Q: The target is a transcriptional regulator from Micrococcales, or possibly one domain of it: MAHPRHDLDPALMTPVRLSLLAALAEDQELDFATLRDLIEADDSVVSKGIAHLENLGYVKVTKGYAGARPRTWVTSTVKGRRALERHMNALRAIIGAVDTADYTHTHARRPD

The starting binder is a nanobody: EVQLVESGGGLVQAGGSLRLSCVASGIDVEDAPIAWYRQPPGNERDWVATIFAEYIRYADSVKGRFTVSRDNAKNTLYLQMNSLEPEDTATYYCWDEGRDIWGQGTLVTVSS

Here is the predicted structure of the unmutated complex.
């Protein structure tokens, strides 16, 4: 069995990209400014993060409107949601492997 | 104060070319989510093209004919428009979506 760190997604190891993908729940669509404000990042960082995630196919960017006003809309893809889930599972498994490792069990047990 | 100023519009024959400029002040074009939009006479503003970092996208109607570029030293975005068609007649705007700031626009008229 390979160590669970091998399932971590390098694209999601940055706080901004992880936060962006996490903010885009299934079927949720957010515009640029709403995403930026939600994750508390500046325009440059958010724009670069969205571009990177779109290039990987994790998000989809659509030019649309809110009423009569133009907006850039962002949503997660099936691929992106699966990548996030795999990444989160890998993080949980890394923590669980440490907690249940034979070393911890051996050193924590008192002699009878 | 943040300001965007478009220029380079004019009258051109079908099949011709024009290069539009969007000069920014108060922000760095390198760091801002700026895009080109156009408003045909009597119609709503339509997205044309976006350039930000490695993120470059075009509307289907202009793909292959229009090219965006950036000169960071001049703090300027360019829109190179080739193989112009009468349907490209519009007022062209640049827009900073993060700050919701539009330029005043530059008129392009393509005659047959």
């Amino acid at each position: 069995m390979a160590h669970p760190r091998h399932d971590l997604d390098p694209a999601l190891m940055t706080p901004v990209r992880l936060s962006l993908l996490a903010a885009l729940a299934e079927d949720q669509e957010l515009d640029f400014a709403t995403l930026r404000d939600l994750i508390e990042a500046d325009d440059s960082v958010v724009s670069k993060g969205i571009a990177h995630l779109e290039n990987l196919g994790y998000v989809k960017v659509t030019k649309g409107y809110a009423g009569a006003r133009p907006r850039t809309w962002v949503t997660s893809t099936v691929k992106g949601r699966r990548a996030l889930e795999r990444h989160m599972n890998a993080l949980r498994a890394i923590i669980g492997a440490v907690d249940t490792a034979d070393y911890t069990h051996t050193h924590a047990r008192r002699p009878d | 104060e943040v300001q965007l100023v478009e220029s380079g519009g004019g009258l051109v024959q079908a099949g011709g070319s024009l290069r539009l400029s969007c000069v920014a002040s108060g922000i760095d074009v390198e760091d801002a989510p700026i895009a080109w939009y156009r408003q045909p006479p009597g119609n709503e503003r339509d997205w044309v093209a976006t350039i930000f970092a490695e993120y470059i996208r075009y509307a289907d109607s202009v793909k292959g004919r229009f090219t965006v570029s950036r000169d960071n030293a001049k703090n300027t975005l360019y829109l190179q428009m080739n193989s112009l068609e009468p349907e490209d007649t519009a007022t062209y705007y640049c827009w900073d979506e993060g700050r919701d700031i539009w330029g005043q626009g530059t008129l392009v008229t393509v005659s047959s």

Where do they meet?

A: The site spans the target's helical residues F32, A33, R36, D43, S44, S47, K48, I50, A51 and E54, and its strand residues V61 to K63 and R69 to T72. The nanobody brings all three CDR loops and some framework, numbered sequentially rather than by an antibody scheme. Every structure and outcome here is computed, with no experiment behind it.

Q: The first candidate combines P33→V in CDR1, Y55→H and R57→W in CDR2, and G98→A in CDR3. Does it lose affinity?

A: No, it is predicted to gain affinity and becomes the best design so far. The pose shifts. V33 keeps proline's contact with target F32 and exchanges D43 for T72. H55 hydrogen-bonds to target E54, which tyrosine only lay against. W57 gives up arginine's salt bridge with E54 to cover target V61, T62, K63 and T72. A98 trades a backbone hydrogen bond to target R36 for contact with F32. Broader nonpolar packing may help, but no single mutation can be credited.

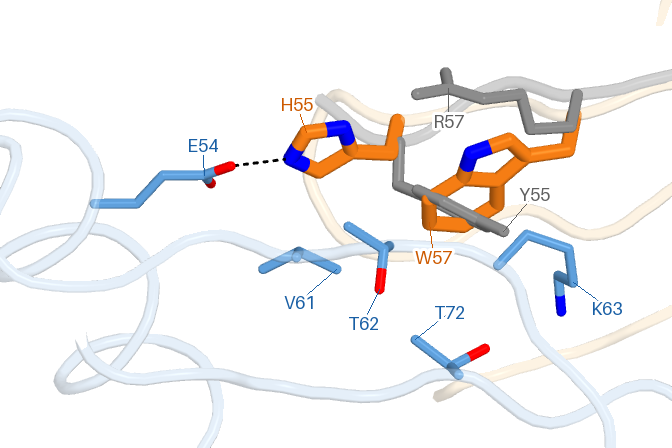
R57→W and Y55→H near target E54, V61, K63 and T72, with the old binder laid onto the new pose, old side chains gray, new ones orange and target residues blue. Here and below, any dashes link polar atoms that lie close in one sampled model; the text goes by what most predictions agree on, which may be fewer bonds.

Q: How does D31→E, in CDR1, rank against the best design so far?

A: Below it in predicted binding. Both acids hydrogen-bond to target S44 and form a salt bridge with K48. Glutamate adds a backbone hydrogen bond to target S47 but no longer touches D43. The longer side chain probably fits this helix less neatly.

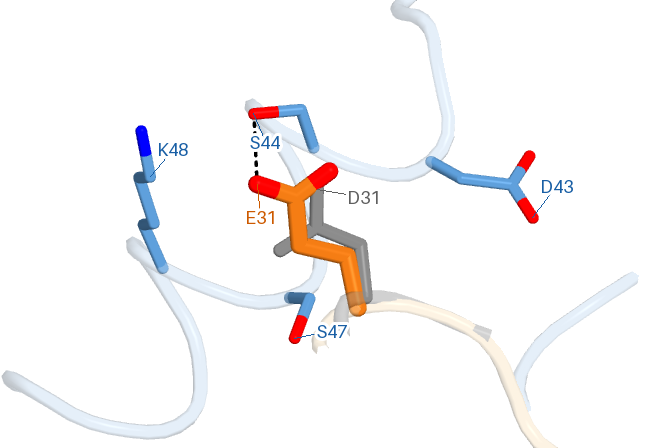
D31→E beside target D43, S44, S47 and K48.

Q: Does a candidate with F52→N, E97→S, A98→P and D100→G retain less affinity?

A: Yes, far less is predicted, and no reliable pose emerges. In the best design so far, F52 sits among target F32, S47, I50 and V61, and A98 also touches F32. E97 bonds with target K63, R71 and T72, while D100 pairs with R69. Too much changes together to assign blame.

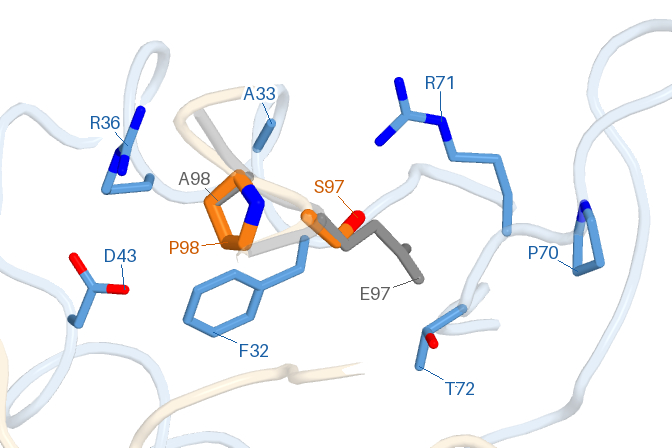
E97→S and A98→P laid onto the earlier pose, near target F32, R36, R71 and T72.

Q: How does E97→V alone change binding?

A: It severely erodes predicted binding, leaving the docking uncertain. This CDR3 glutamate forms a salt bridge with target K63 and hydrogen-bonds to both the side chain and backbone of T72. Valine's side chain can do neither, which suggests these bonds anchor the loop.

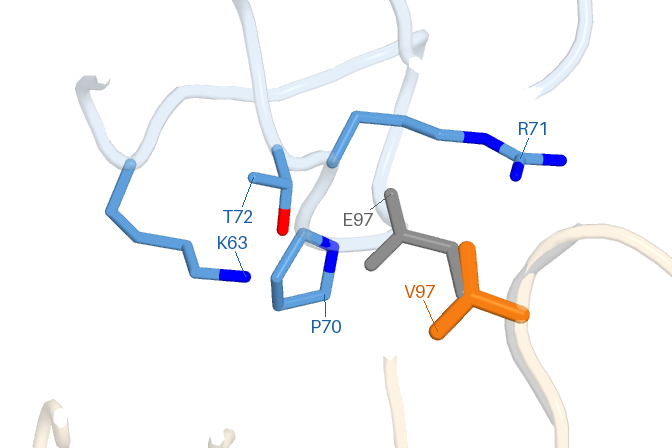
E97→V laid onto the earlier pose, near target K63, P70, R71 and T72.

Q: Does T50→D, in CDR2, lose affinity?

A: Yes, predicted affinity falls. Threonine's hydrogen bond to target K63 becomes a salt bridge, while binder W47 loses contact with K63 and binder W57 with target T72. Stripping water from a new charge may cost more than the pairing returns.

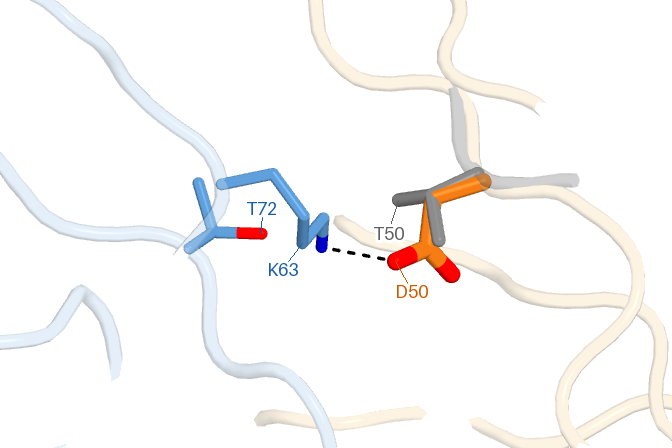
T50→D beside target K63 and T72.

Q: Where does T50→P rank?

A: About level in predicted binding, so T50 stays. Proline rests against target K63 without the hydrogen bond, which seems dispensable. The same two tryptophan contacts disappear as with aspartate, so their loss alone is unlikely to explain that decline.

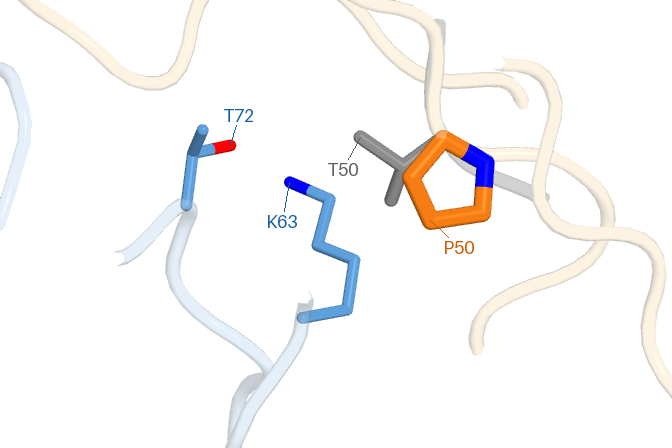
T50→P beside target K63 and T72.

Q: Does combining D31→N, A32→G, F52→L and E97→P retain less affinity?

A: Yes, much less is expected, with no dependable pose. Binder A32 only grazes target D43, but the candidate also removes D31's charge, F52's ring and E97's carboxylate. Given the valine result, replacing E97 could be enough, though the effects cannot be separated.

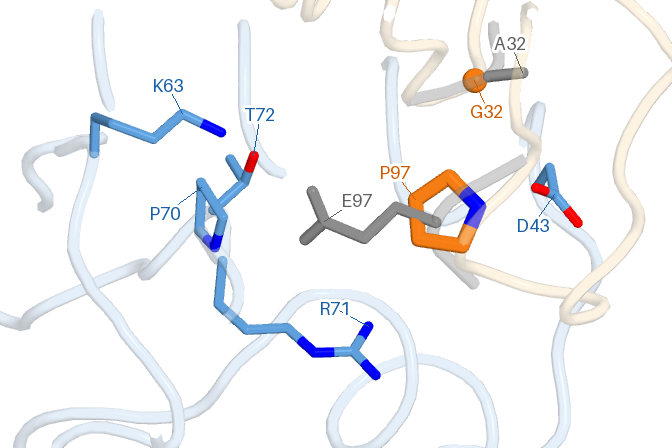
E97→P and A32→G laid onto the earlier pose, near target D43, K63, R71 and T72.

Q: What does D100→E, in CDR3, do to binding?

A: It boosts predicted binding and is carried forward. The salt bridge moves from target R69 to R71. The charge is unchanged, so the extra reach probably allows a more favorable pairing on this basic strand.

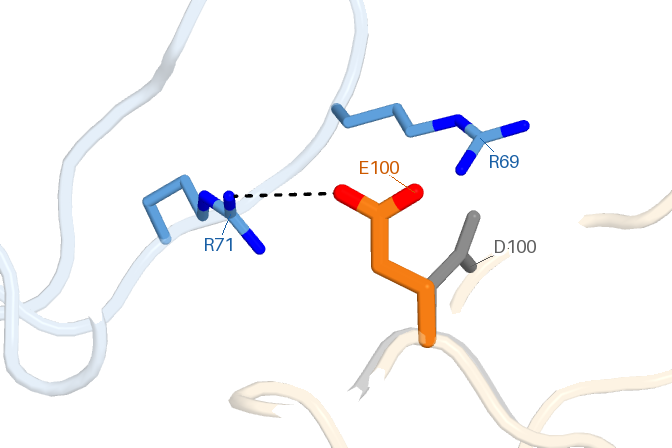
D100→E beside target R69 and R71.

Q: Does D31→K lose affinity?

A: Yes, the predicted loss is large. Lysine still touches target S44 and makes a backbone hydrogen bond to S47, but the hydrogen bond to S44 and the salt bridge with K48 are gone. A long, positive side chain probably sits poorly beside the target's own lysine.

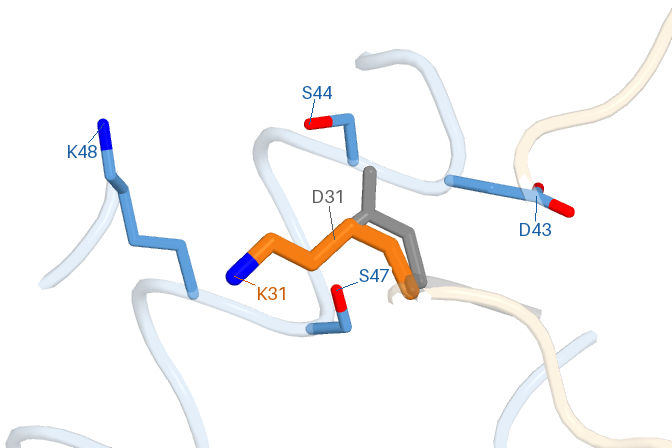
D31→K beside target D43, S44, S47 and K48.

Q: How should H55→F be ranked?

A: Far below the best design so far in predicted binding. Phenylalanine lies against target E54 and V61, as histidine does, but cannot hydrogen-bond to E54. That carboxylate apparently prefers a polar partner to a purely hydrocarbon ring.

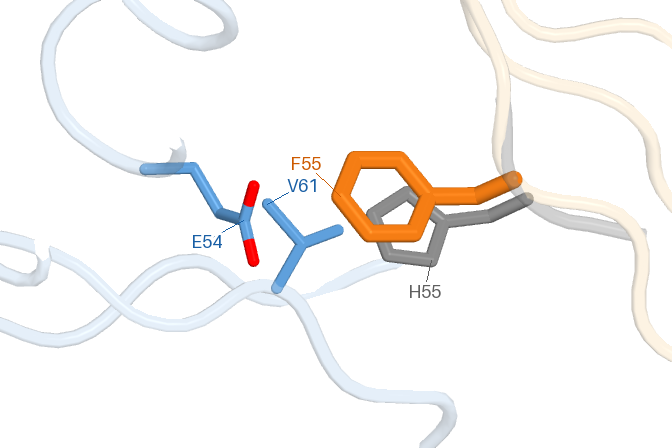
H55→F beside target E54 and V61.

Q: Does A53→L, in CDR2, retain less affinity?

A: No, it is predicted to hold more and becomes the best design so far. Alanine has no consistent contact, whereas leucine reaches target S47, I50 and A51, apparently covering unused, largely nonpolar helix surface. Binder D31 also gains a hydrogen bond to target S47.

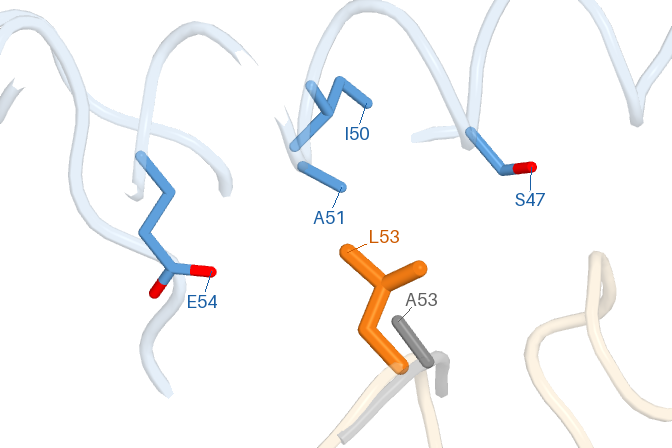
A53→L beside target S47, I50, A51 and E54.

Q: How does L53→Y change binding?

A: It sharply erodes predicted binding. Of leucine's partners, tyrosine keeps only target A51, and binder D31 loses its packing against target D43 and S44. The long, flat ring probably cannot settle where branched leucine does.

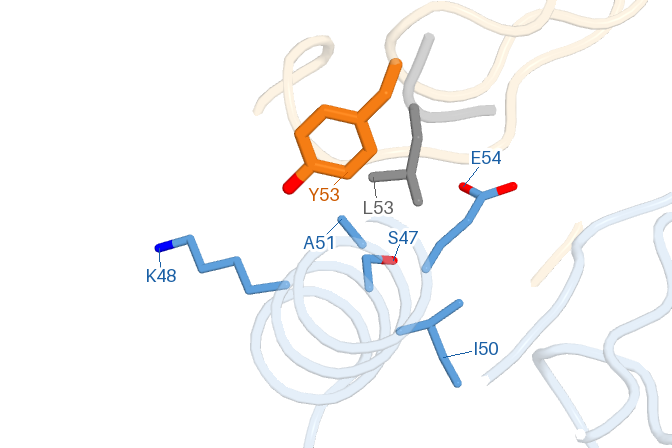
L53→Y beside target S47, K48, I50, A51 and E54.

Q: Does V33→F lose affinity?

A: Yes, heavily in the prediction, which finds no convincing pose. Valine nestles against target F32 and T72, and that space is probably too tight for an aromatic ring.

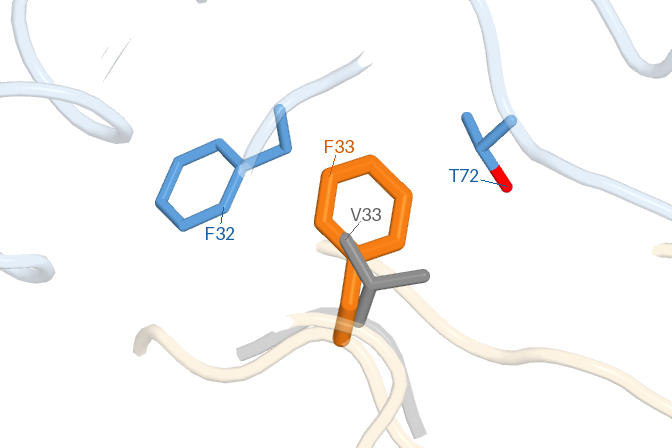
V33→F beside target F32 and T72.

Q: Where does the combination of D31→Q, V33→I, T50→S and L53→Y rank?

A: Far below in predicted binding. Q31 lacks aspartate's salt bridge with target K48 and hydrogen bond to S44. I33 keeps valine's partners, and S50 hydrogen-bonds to target K63, where threonine now only brushes T72. Y53 misses target I50, and binder F52 loses target F32 and T72. L53→Y is damaging alone and may account for much of this, leaving the others' effects unknown.

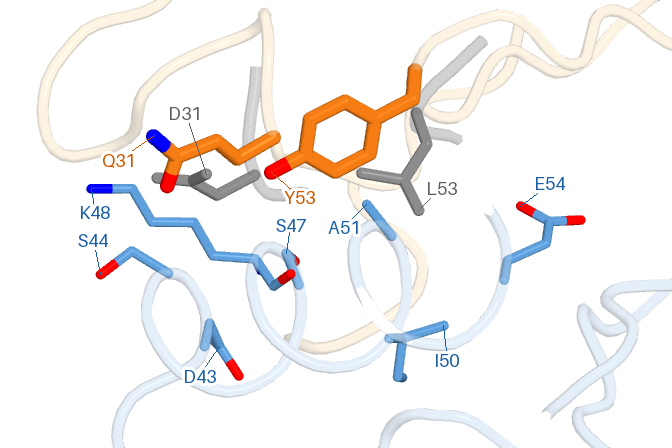
D31→Q and L53→Y near target S44, S47, K48, I50 and A51.

Q: Does V33→R retain less affinity?

A: Yes, far less is predicted, and the binder has no settled placement. Arginine brings bulk and charge to valine's spot by target F32 and T72. Together with phenylalanine, it points to a size limit.

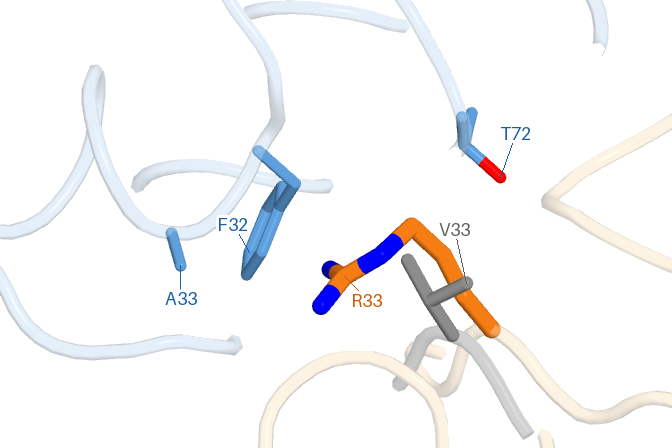
V33→R beside target F32, A33 and T72.

Q: What does D31→N on its own do to binding?

A: It leaves predicted binding about as is, and D31 stays. Asparagine loses the salt bridge with target K48 and the hydrogen bond to S44, yet still fits against D43, S44 and S47 and hydrogen-bonds to S47. Since glutamate keeps the charge and fares worse, a short, polar shape seems to matter more than negative charge.

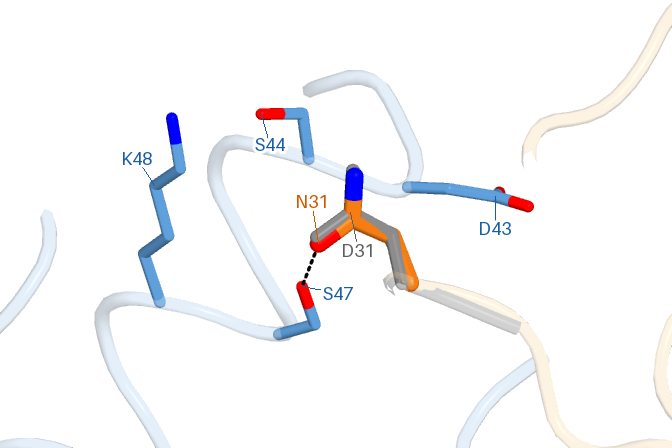
D31→N beside target D43, S44, S47 and K48.

Q: Does V33→A lose affinity?

A: Yes, predicted affinity drops, though less than with the bulky replacements. Alanine touches target F32 but falls short of T72, and binder E97 loses the salt bridge it now makes with target R71. Alanine likely underfills the space.

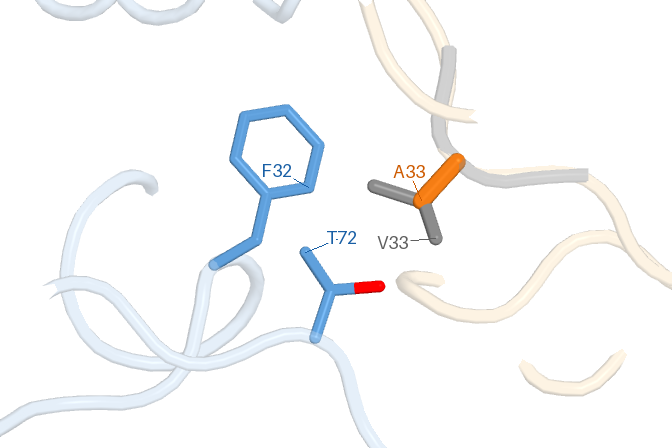
V33→A beside target F32 and T72.

Q: How should R99→H, in CDR3, be ranked?

A: Roughly level in predicted binding, so R99 remains. Arginine forms a salt bridge with target D43 but lies near the like-charged R36. Histidine gives up that bridge and hydrogen-bonds to R36, so the loss and gain may cancel.

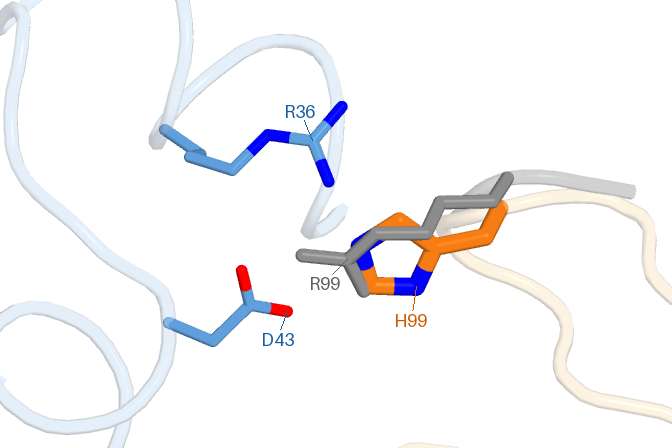
R99→H beside target R36 and D43.

Q: Does E97→Q retain less affinity?

A: Yes, far less is expected, and no trustworthy pose is found. Glutamine is nearly glutamate's shape, but it cannot form the salt bridge with target R71, and its amide may not reproduce the hydrogen bonds to T72. The carboxylate itself appears to be needed.

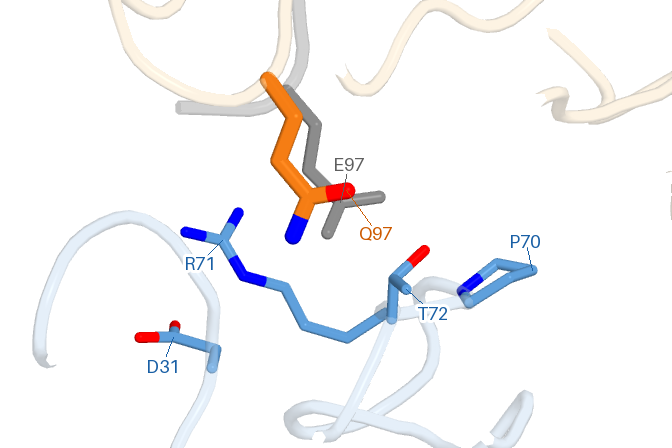
E97→Q laid onto the earlier pose, near the target's D31, P70, R71 and T72.

Q: Which design is best overall?

A: The one carrying P33→V, A53→L, Y55→H, R57→W, G98→A and D100→E. It has a confidently modelled interface and far better predicted binding than the start.

Its sequence is: EVQLVESGGGLVQAGGSLRLSCVASGIDVEDAVIAWYRQPPGNERDWVATIFLEHIWYADSVKGRFTVSRDNAKNTLYLQMNSLEPEDTATYYCWDEAREIWGQGTLVTVSS

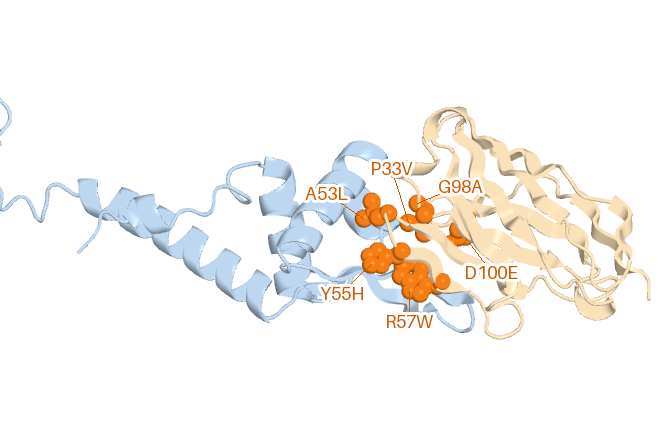
The final complex, with the target pale blue, the binder pale orange and side chains that differ from the start as orange spheres.

Q: What does this target want from a binder?

A: The predictions favor acidic CDR3 side chains against the target's basic strand: above all E97, bonding with R71 and T72, and also glutamate over aspartate at 100.

They favor closely sized nonpolar residues nearby, with V33 against target F32 and T72, and L53 against S47, I50 and A51. Binder F52 and W57 add aromatic packing around target V61 and T72, although neither is tested alone.

At the polar spots, they favor H55 as a hydrogen-bond partner for target E54, and a short aspartate or asparagine at 31 beside target S44 and S47. Binder position 50 tolerates proline, and 99 tolerates histidine.

They disfavor removing the carboxylate at 97, bulk or alanine at 33, tyrosine at 53, phenylalanine at 55, aspartate at 50, and longer side chains at 31, especially lysine.